Mutating an antibody Fv against a threonine dehydratase

The target is threonine dehydratase from Bacillaceae, possibly a single domain: MEYLLKSKSSAIPCLIEADPGSNLYMIRSADTSGQGFNTKEELIQWVEENWNPEDFEDPEELKQAIRRISAD

The starting Fv, numbered sequentially along its heavy (H:) and light (L:) chains, is: VH: QVQLVESGGGLVKPGGSLRLSCVSSGFTVSDYMLSWVRQAPGGGLEWVANIQAGTGAIYYVDSVKGRFTSSRDNTKNSLFLQLNSLRAEDTGIYYCTRRAPSNSNWGQGTLVTVSS VL: DVVLTQSPLSLPVILGQPASISCRSSQSLVYTEDSTQLNWFQQRPGQSPRRLIYKVSNRASGVPERFSGSGSGTDFTLEISRVEAEDVGIYYCMQTVQRPYTFGQGTKVEIK

All structures, and all verdicts on whether binding rises, falls or holds, are computed rather than measured.

1. The first mutant is L:Gln37Met, in CDR-L1, where the glutamine only grazes the target's Glu48 (target residues carry no prefix). Predicted binding improves, and this mutant becomes the incumbent, the best design so far. The methionine lies against Glu48, probably because a flexible nonpolar chain suits the hydrocarbon stem of a glutamate.

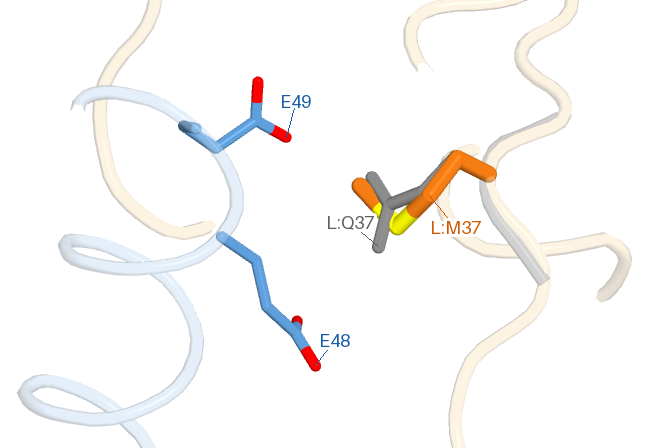
L:Gln37Met near Glu48 and Glu49, with the old side chain gray, the new one orange and target residues blue. Here and below, any dashes link polar atoms that lie close in one sampled model; a bond that most other predictions lack is treated as absent in the text.

2. In H:Met33Asn/L:Leu29Val, the methionine rests on Asn50 and hydrogen-bonds to it through its own backbone, while the leucine has no lasting target contact. The pair is predicted to bind more strongly and is carried forward. H:Asn33 keeps those contacts and adds a bond to the Asn50 backbone, as does H:Gln52, though some contacts elsewhere lapse. L:Val29 stays off the target, so the asparagine is the likelier contributor, but neither mutation is tested alone.

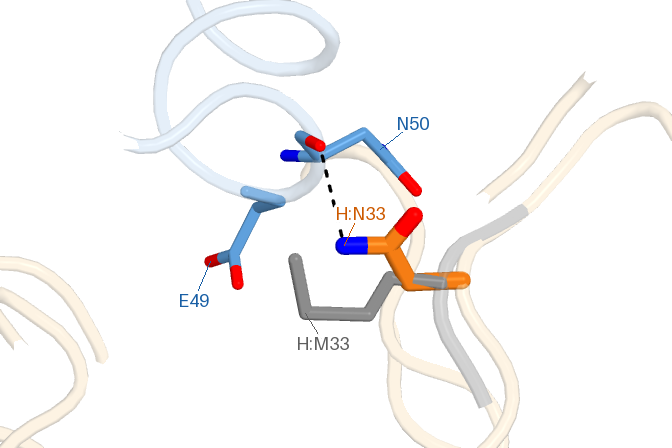
H:Met33Asn beside Glu49 and Asn50.

3. H:Pro101Tyr/L:Thr96Leu replaces a CDR-H3 proline lying against Glu42, Gln45 and Trp46, and a CDR-L3 threonine that brushes Glu49. Introducing the pair is expected to lower binding sharply. The tyrosine keeps Gln45 and gains a backbone bond to Glu49 but leaves Glu42 and Trp46, and the leucine makes no lasting contact. The H:Arg99 salt bridge to Glu49 and the H:Ser102 bonds to Gln45 disappear, suggesting that one or both mutations unsettle CDR-H3.

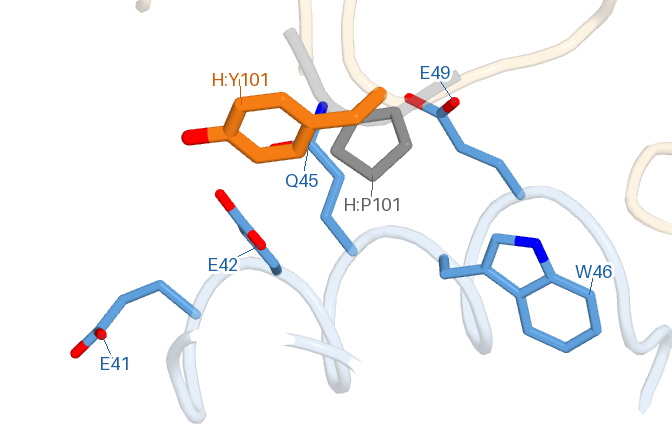
H:Pro101Tyr with Glu42, Gln45, Trp46 and Glu49.

4. L:Tyr31Lys changes a CDR-L1 tyrosine that lies against Glu48 and Pro53 and hydrogen-bonds to the backbone of Val47 and Trp51. The modelled mutant binds far more loosely. Lysine bonds to Asn52 and to the backbone of Glu48 and Trp51, and still touches Pro53. Polar contacts thus remain, but a thin, charged chain seems a poor substitute for the ring.

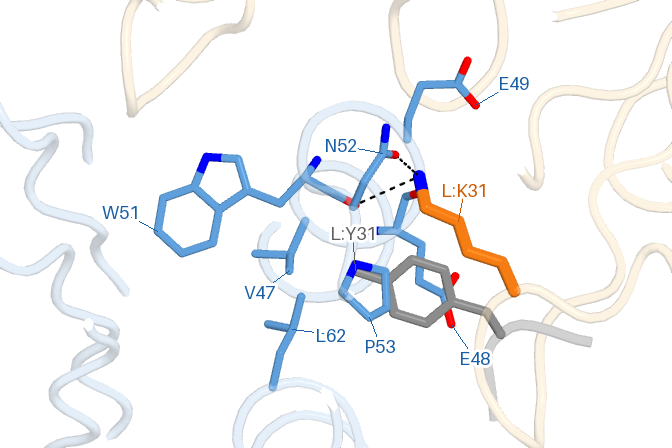
L:Tyr31Lys among Val47, Glu48, Trp51, Asn52 and Pro53.

5. L:Tyr31Ala removes the same ring from Glu48 and Pro53, along with the hydroxyl that reaches the target backbone. Its computed binding is much worse than the incumbent's. Alanine merely skims Lys63, and neighbouring L:Thr32 loses Ile66. A methyl group presumably leaves the site unfilled.

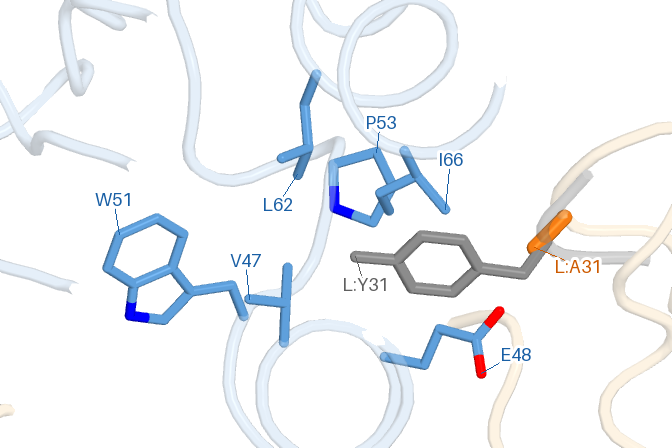
L:Tyr31Ala facing Val47, Glu48, Trp51 and Pro53.

6. H:Gly54Asp/L:Ser35Tyr alters a CDR-H2 glycine at the fringe of Ser29, Asp31 and Ser33, and a CDR-L1 serine hydrogen-bonded to Glu48. The pair seems to hurt predicted binding badly. The model cannot place this Fv reliably, so its contacts are unknown. Repulsion from Asp31 or crowding by the tyrosine could be responsible.

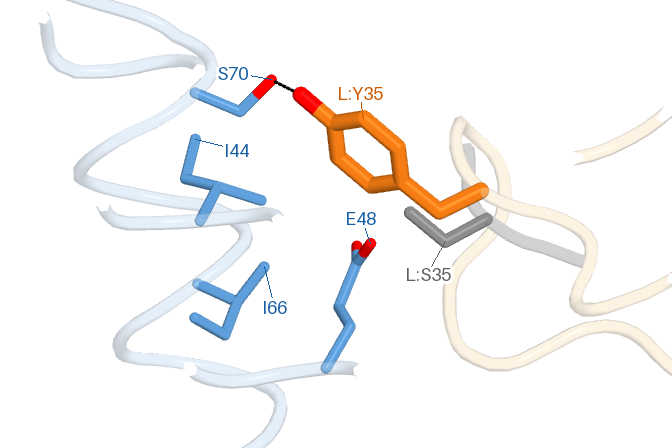
L:Ser35Tyr near Ile44, Glu48, Ile66 and Ser70.

7. L:Thr96Met revisits the threonine at the edge of Glu49. Predicted binding suffers. Methionine makes no closer contact, and the H:Arg99 salt bridge to Glu49 is among the interactions lost. That bridge also vanished in the mutant containing L:Leu96, so a larger side chain here may disturb the arginine.

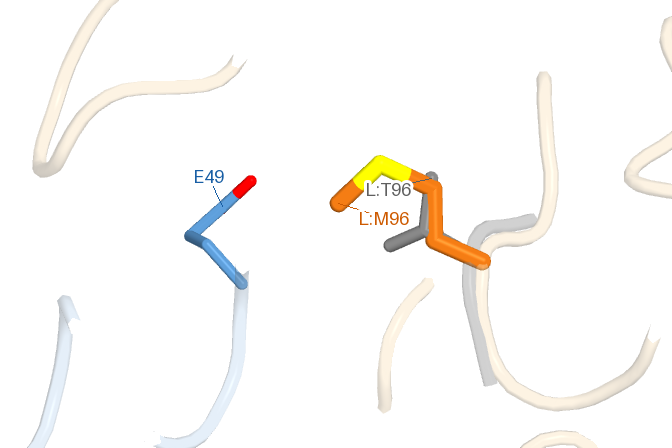
L:Thr96Met beside Glu49.

8. In L:Ser35Ala/L:Val97Leu/L:Tyr101Val, the serine hydrogen-bonds to Glu48, and in CDR-L3 the valine brushes Asn52 and Pro53 while the tyrosine bonds to Asn52. The combination is predicted to bind more strongly and becomes the incumbent. L:Ala35 now rests against Glu48, L:Leu97 reaches Pro53, and L:Val101 has no lasting contact. Better nonpolar fit may outweigh the lost hydrogen bonds, though the individual contributions cannot be separated.

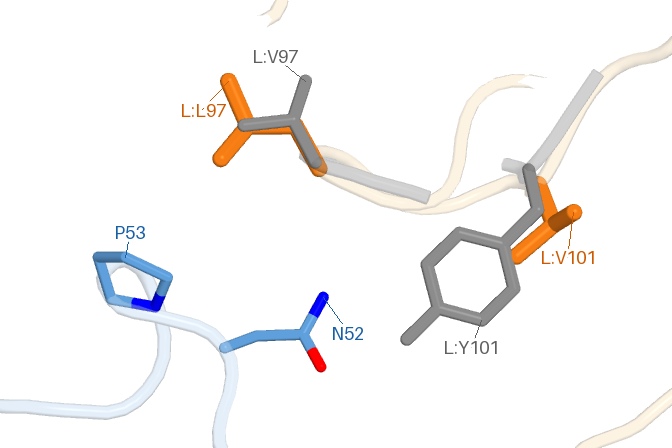
L:Val97Leu and L:Tyr101Val near Asn52 and Pro53.

9. H:Arg99Lys replaces the CDR-H3 arginine that lies along Glu49, forms a salt bridge with it and hydrogen-bonds to its backbone. This is expected to lower binding. Lysine only grazes Glu49 and Asn50. Positive charge alone appears insufficient, probably because the longer arginine, with its broad guanidinium group, can engage carboxylate and backbone together.

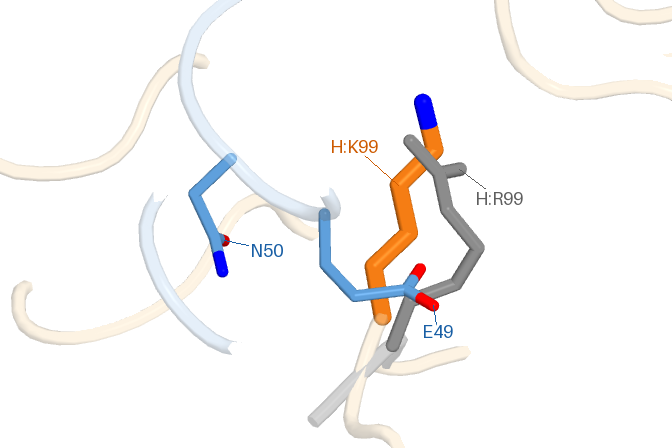
H:Arg99Lys with Glu49 and Asn50.

10. H:Tyr32Ile/H:Gly54Ser/L:Tyr31Ile changes the CDR-H1 tyrosine resting on Trp46, the glycine near Ser29, Asp31 and Ser33, and the tyrosine against Glu48 and Pro53. The modelled mutant binds far more loosely. It also docks differently, with H:Ile32 on Asn52 and Glu54, H:Ser54 skimming the patch around Pro53, and L:Ile31 on Gln35. Losing both aromatic rings plausibly undermines the original orientation.

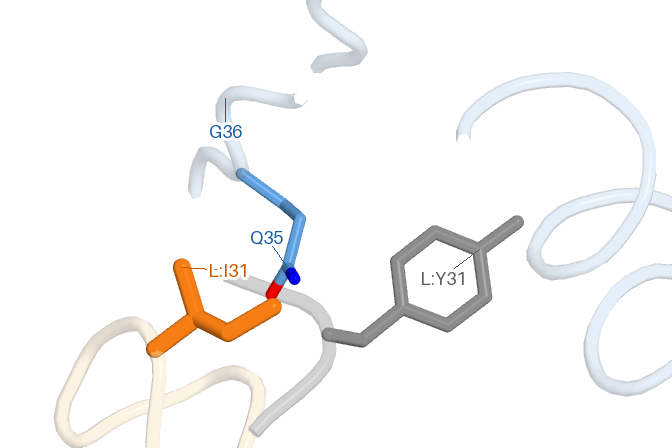
L:Tyr31Ile near Gln35 and Gly36, with the old binder laid onto the new pose.

11. H:Arg99Tyr returns to the arginine that grips both side chain and backbone of Glu49. Its computed binding is much worse than the incumbent's. Tyrosine makes only glancing contact with Glu49 and Asn50. It seems to lack arginine's bonding geometry, as lysine does, and it lacks the charge as well.

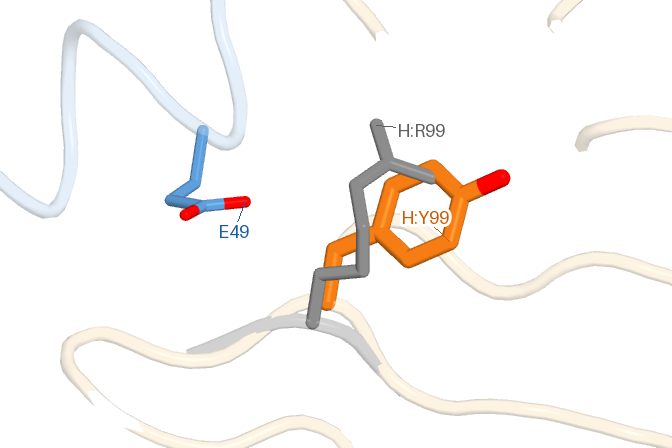
H:Arg99Tyr beside Glu49.

12. H:Asp31Leu/H:Arg99Glu/L:Arg99His replaces a CDR-H1 aspartate whose backbone bonds to Gln35 and Trp46, the arginine paired with Glu49, and a CDR-L3 arginine paired with Glu54 and Asp55. Predicted binding falls steeply, and no dependable docking emerges. Removing both positive charges and adding a negative one probably suits this acidic surface badly, although the leucine may also contribute.

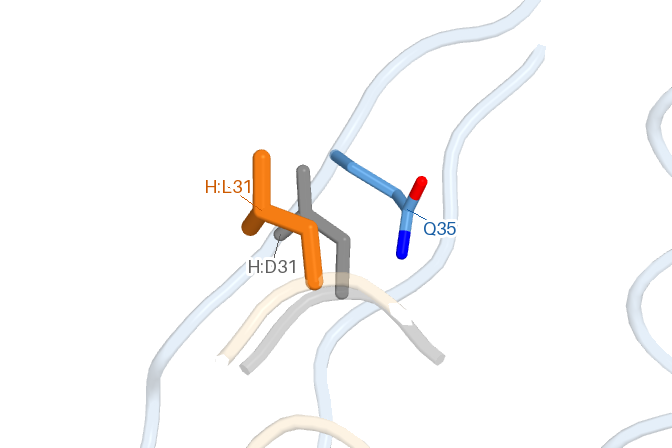
H:Asp31Leu near Gln35, with the mutant laid onto the earlier design's pose.

13. H:Asn33Phe/L:Val30Tyr alters the asparagine bonded to Asn50 and a CDR-L1 valine that skims Lys63. Predicted binding suffers heavily, and again the Fv's placement is uncertain. Phenylalanine cannot supply asparagine's side-chain hydrogen bond, but neither could the starting methionine, which docks. The bulk of one or both rings is therefore a likelier explanation.

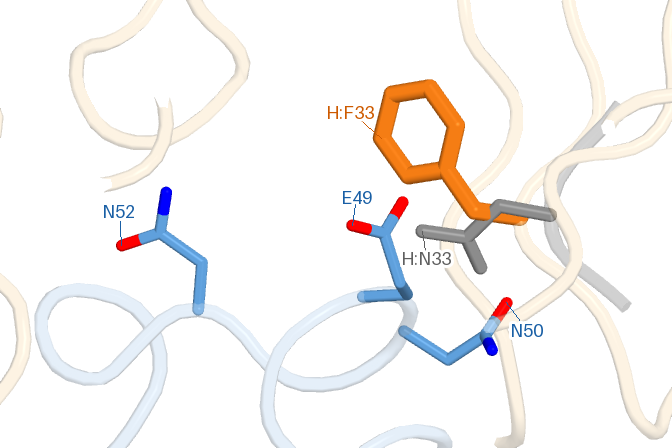
H:Asn33Phe among Glu49, Asn50 and Asn52.

14. In H:Ser102Gly/H:Asn103Asp, both in CDR-H3, the serine bonds to Gln45 through its backbone and the asparagine has no lasting contact. The mutant is predicted to bind about as well as the incumbent, which is retained. Glycine preserves the backbone bond and aspartate stays off the target, so neither original side chain appears essential.

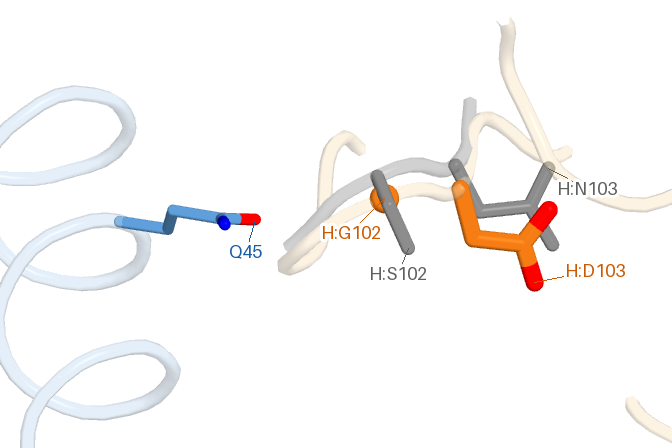
H:Ser102Gly and H:Asn103Asp near Gln45.

15. H:Ala53Tyr enlarges a CDR-H2 alanine that sits against Trp46. This is expected to lower binding greatly. The Fv shifts, and the new tyrosine takes the site that L:Tyr31 holds in the incumbent, bonding to the backbone of Val47 and Trp51 and touching Glu48, Pro53, Lys63 and Ile66. H:Asp31 and H:Tyr32 lose Trp46. The ring probably has no room in the original pose, and its new contacts do not repay the disruption.

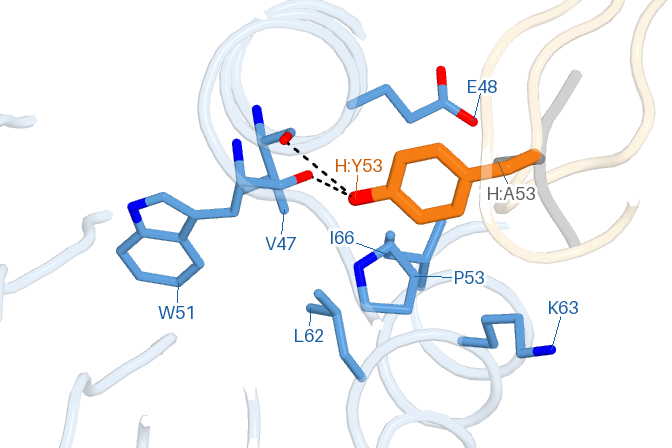
H:Ala53Tyr among Val47, Glu48, Trp51 and Pro53, with the old binder laid onto the new pose.

16. H:Gln52Ile/H:Pro101Ala/L:Glu33Asn replaces a glutamine bonded to the Asn50 backbone, the proline against Gln45 and Trp46, and a CDR-L1 glutamate paired with Arg67. The modelled mutant binds far more loosely. Isoleucine and asparagine lose touch with the target, and alanine only brushes Gln45. As in the mutant containing H:Tyr101, the H:Arg99 salt bridge and H:Ser102 backbone bond vanish, hinting that proline's rigidity organizes the loop.

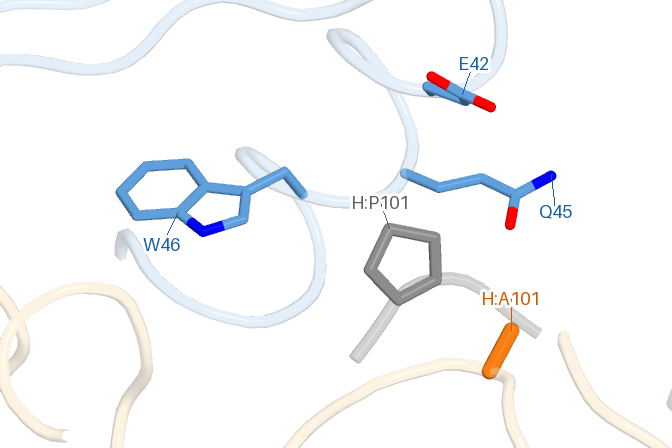
H:Pro101Ala with Glu42, Gln45 and Trp46.

17. H:Ala100Asp/L:Tyr31Trp/L:Leu97Val changes a CDR-H3 alanine bordering Glu49, the tyrosine bonded to the Val47 and Trp51 backbone, and the leucine on Pro53. Its computed binding is worse than the incumbent's. Tryptophan covers Val47, Glu48, Pro53, Leu62, Lys63 and Ile66 but lacks the tyrosine's hydrogen bonds. Valine gives up Pro53, and aspartate, perhaps repelled by Glu49, makes no lasting contact. Any of these could account for the decline.

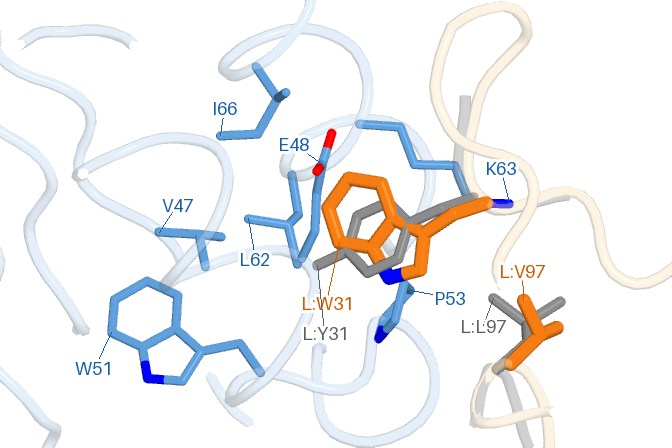
L:Tyr31Trp and L:Leu97Val around Val47, Glu48, Trp51, Pro53 and Ile66.

The best design overall is mutant 8, which combines H:Met33Asn with L:Leu29Val/L:Ser35Ala/L:Gln37Met/L:Val97Leu/L:Tyr101Val. It is predicted to bind far better than the starting Fv, and its interface is modelled with confidence.

Its sequence is: VH: QVQLVESGGGLVKPGGSLRLSCVSSGFTVSDYNLSWVRQAPGGGLEWVANIQAGTGAIYYVDSVKGRFTSSRDNTKNSLFLQLNSLRAEDTGIYYCTRRAPSNSNWGQGTLVTVSS VL: DVVLTQSPLSLPVILGQPASISCRSSQSVVYTEDATMLNWFQQRPGQSPRRLIYKVSNRASGVPERFSGSGSGTDFTLEISRVEAEDVGIYYCMQTLQRPVTFGQGTKVEIK

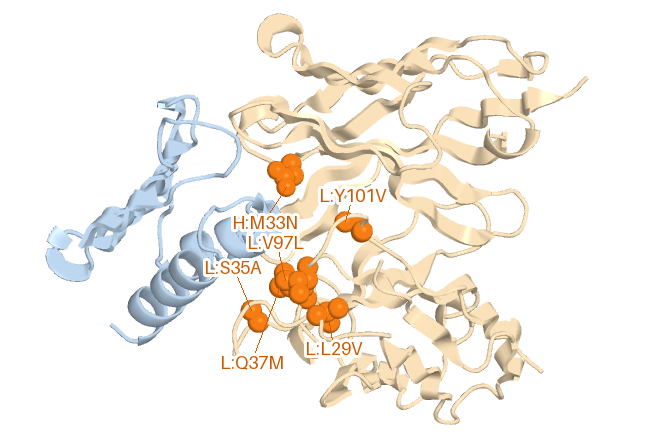
The whole final complex, with the target pale blue, the binder pale orange and side chains that differ from the start as orange spheres.

The predictions favor a binder that grips the target from Gln45 to Asp55. Their clearest preferences are tyrosine at L:31, offering a ring to Glu48 and Pro53 and a hydroxyl to the nearby backbone, and arginine at H:99 for Glu49. In the best design, L:Arg51, L:Lys55 and L:Arg99 also meet the acidic surface, while L:Glu33 pairs with Arg67.

They also favor close nonpolar fit, with methionine at L:37 against Glu48. On evidence from combined mutations, alanine at L:35 suits Glu48, leucine at L:97 suits Pro53, and asparagine at H:33 suits Asn50. Trp46 is covered by H:Tyr32, a small H:Ala53 and a rigid H:Pro101, whereas H:102 and H:103 tolerate the changes tried.

The predictions argue against replacing L:Tyr31 or H:Arg99, even with chemically similar residues, and against added bulk at H:53 or L:96. Less certainly, they disfavor aromatic rings at H:33 and L:35, and new negative charges facing the target's acidic residues.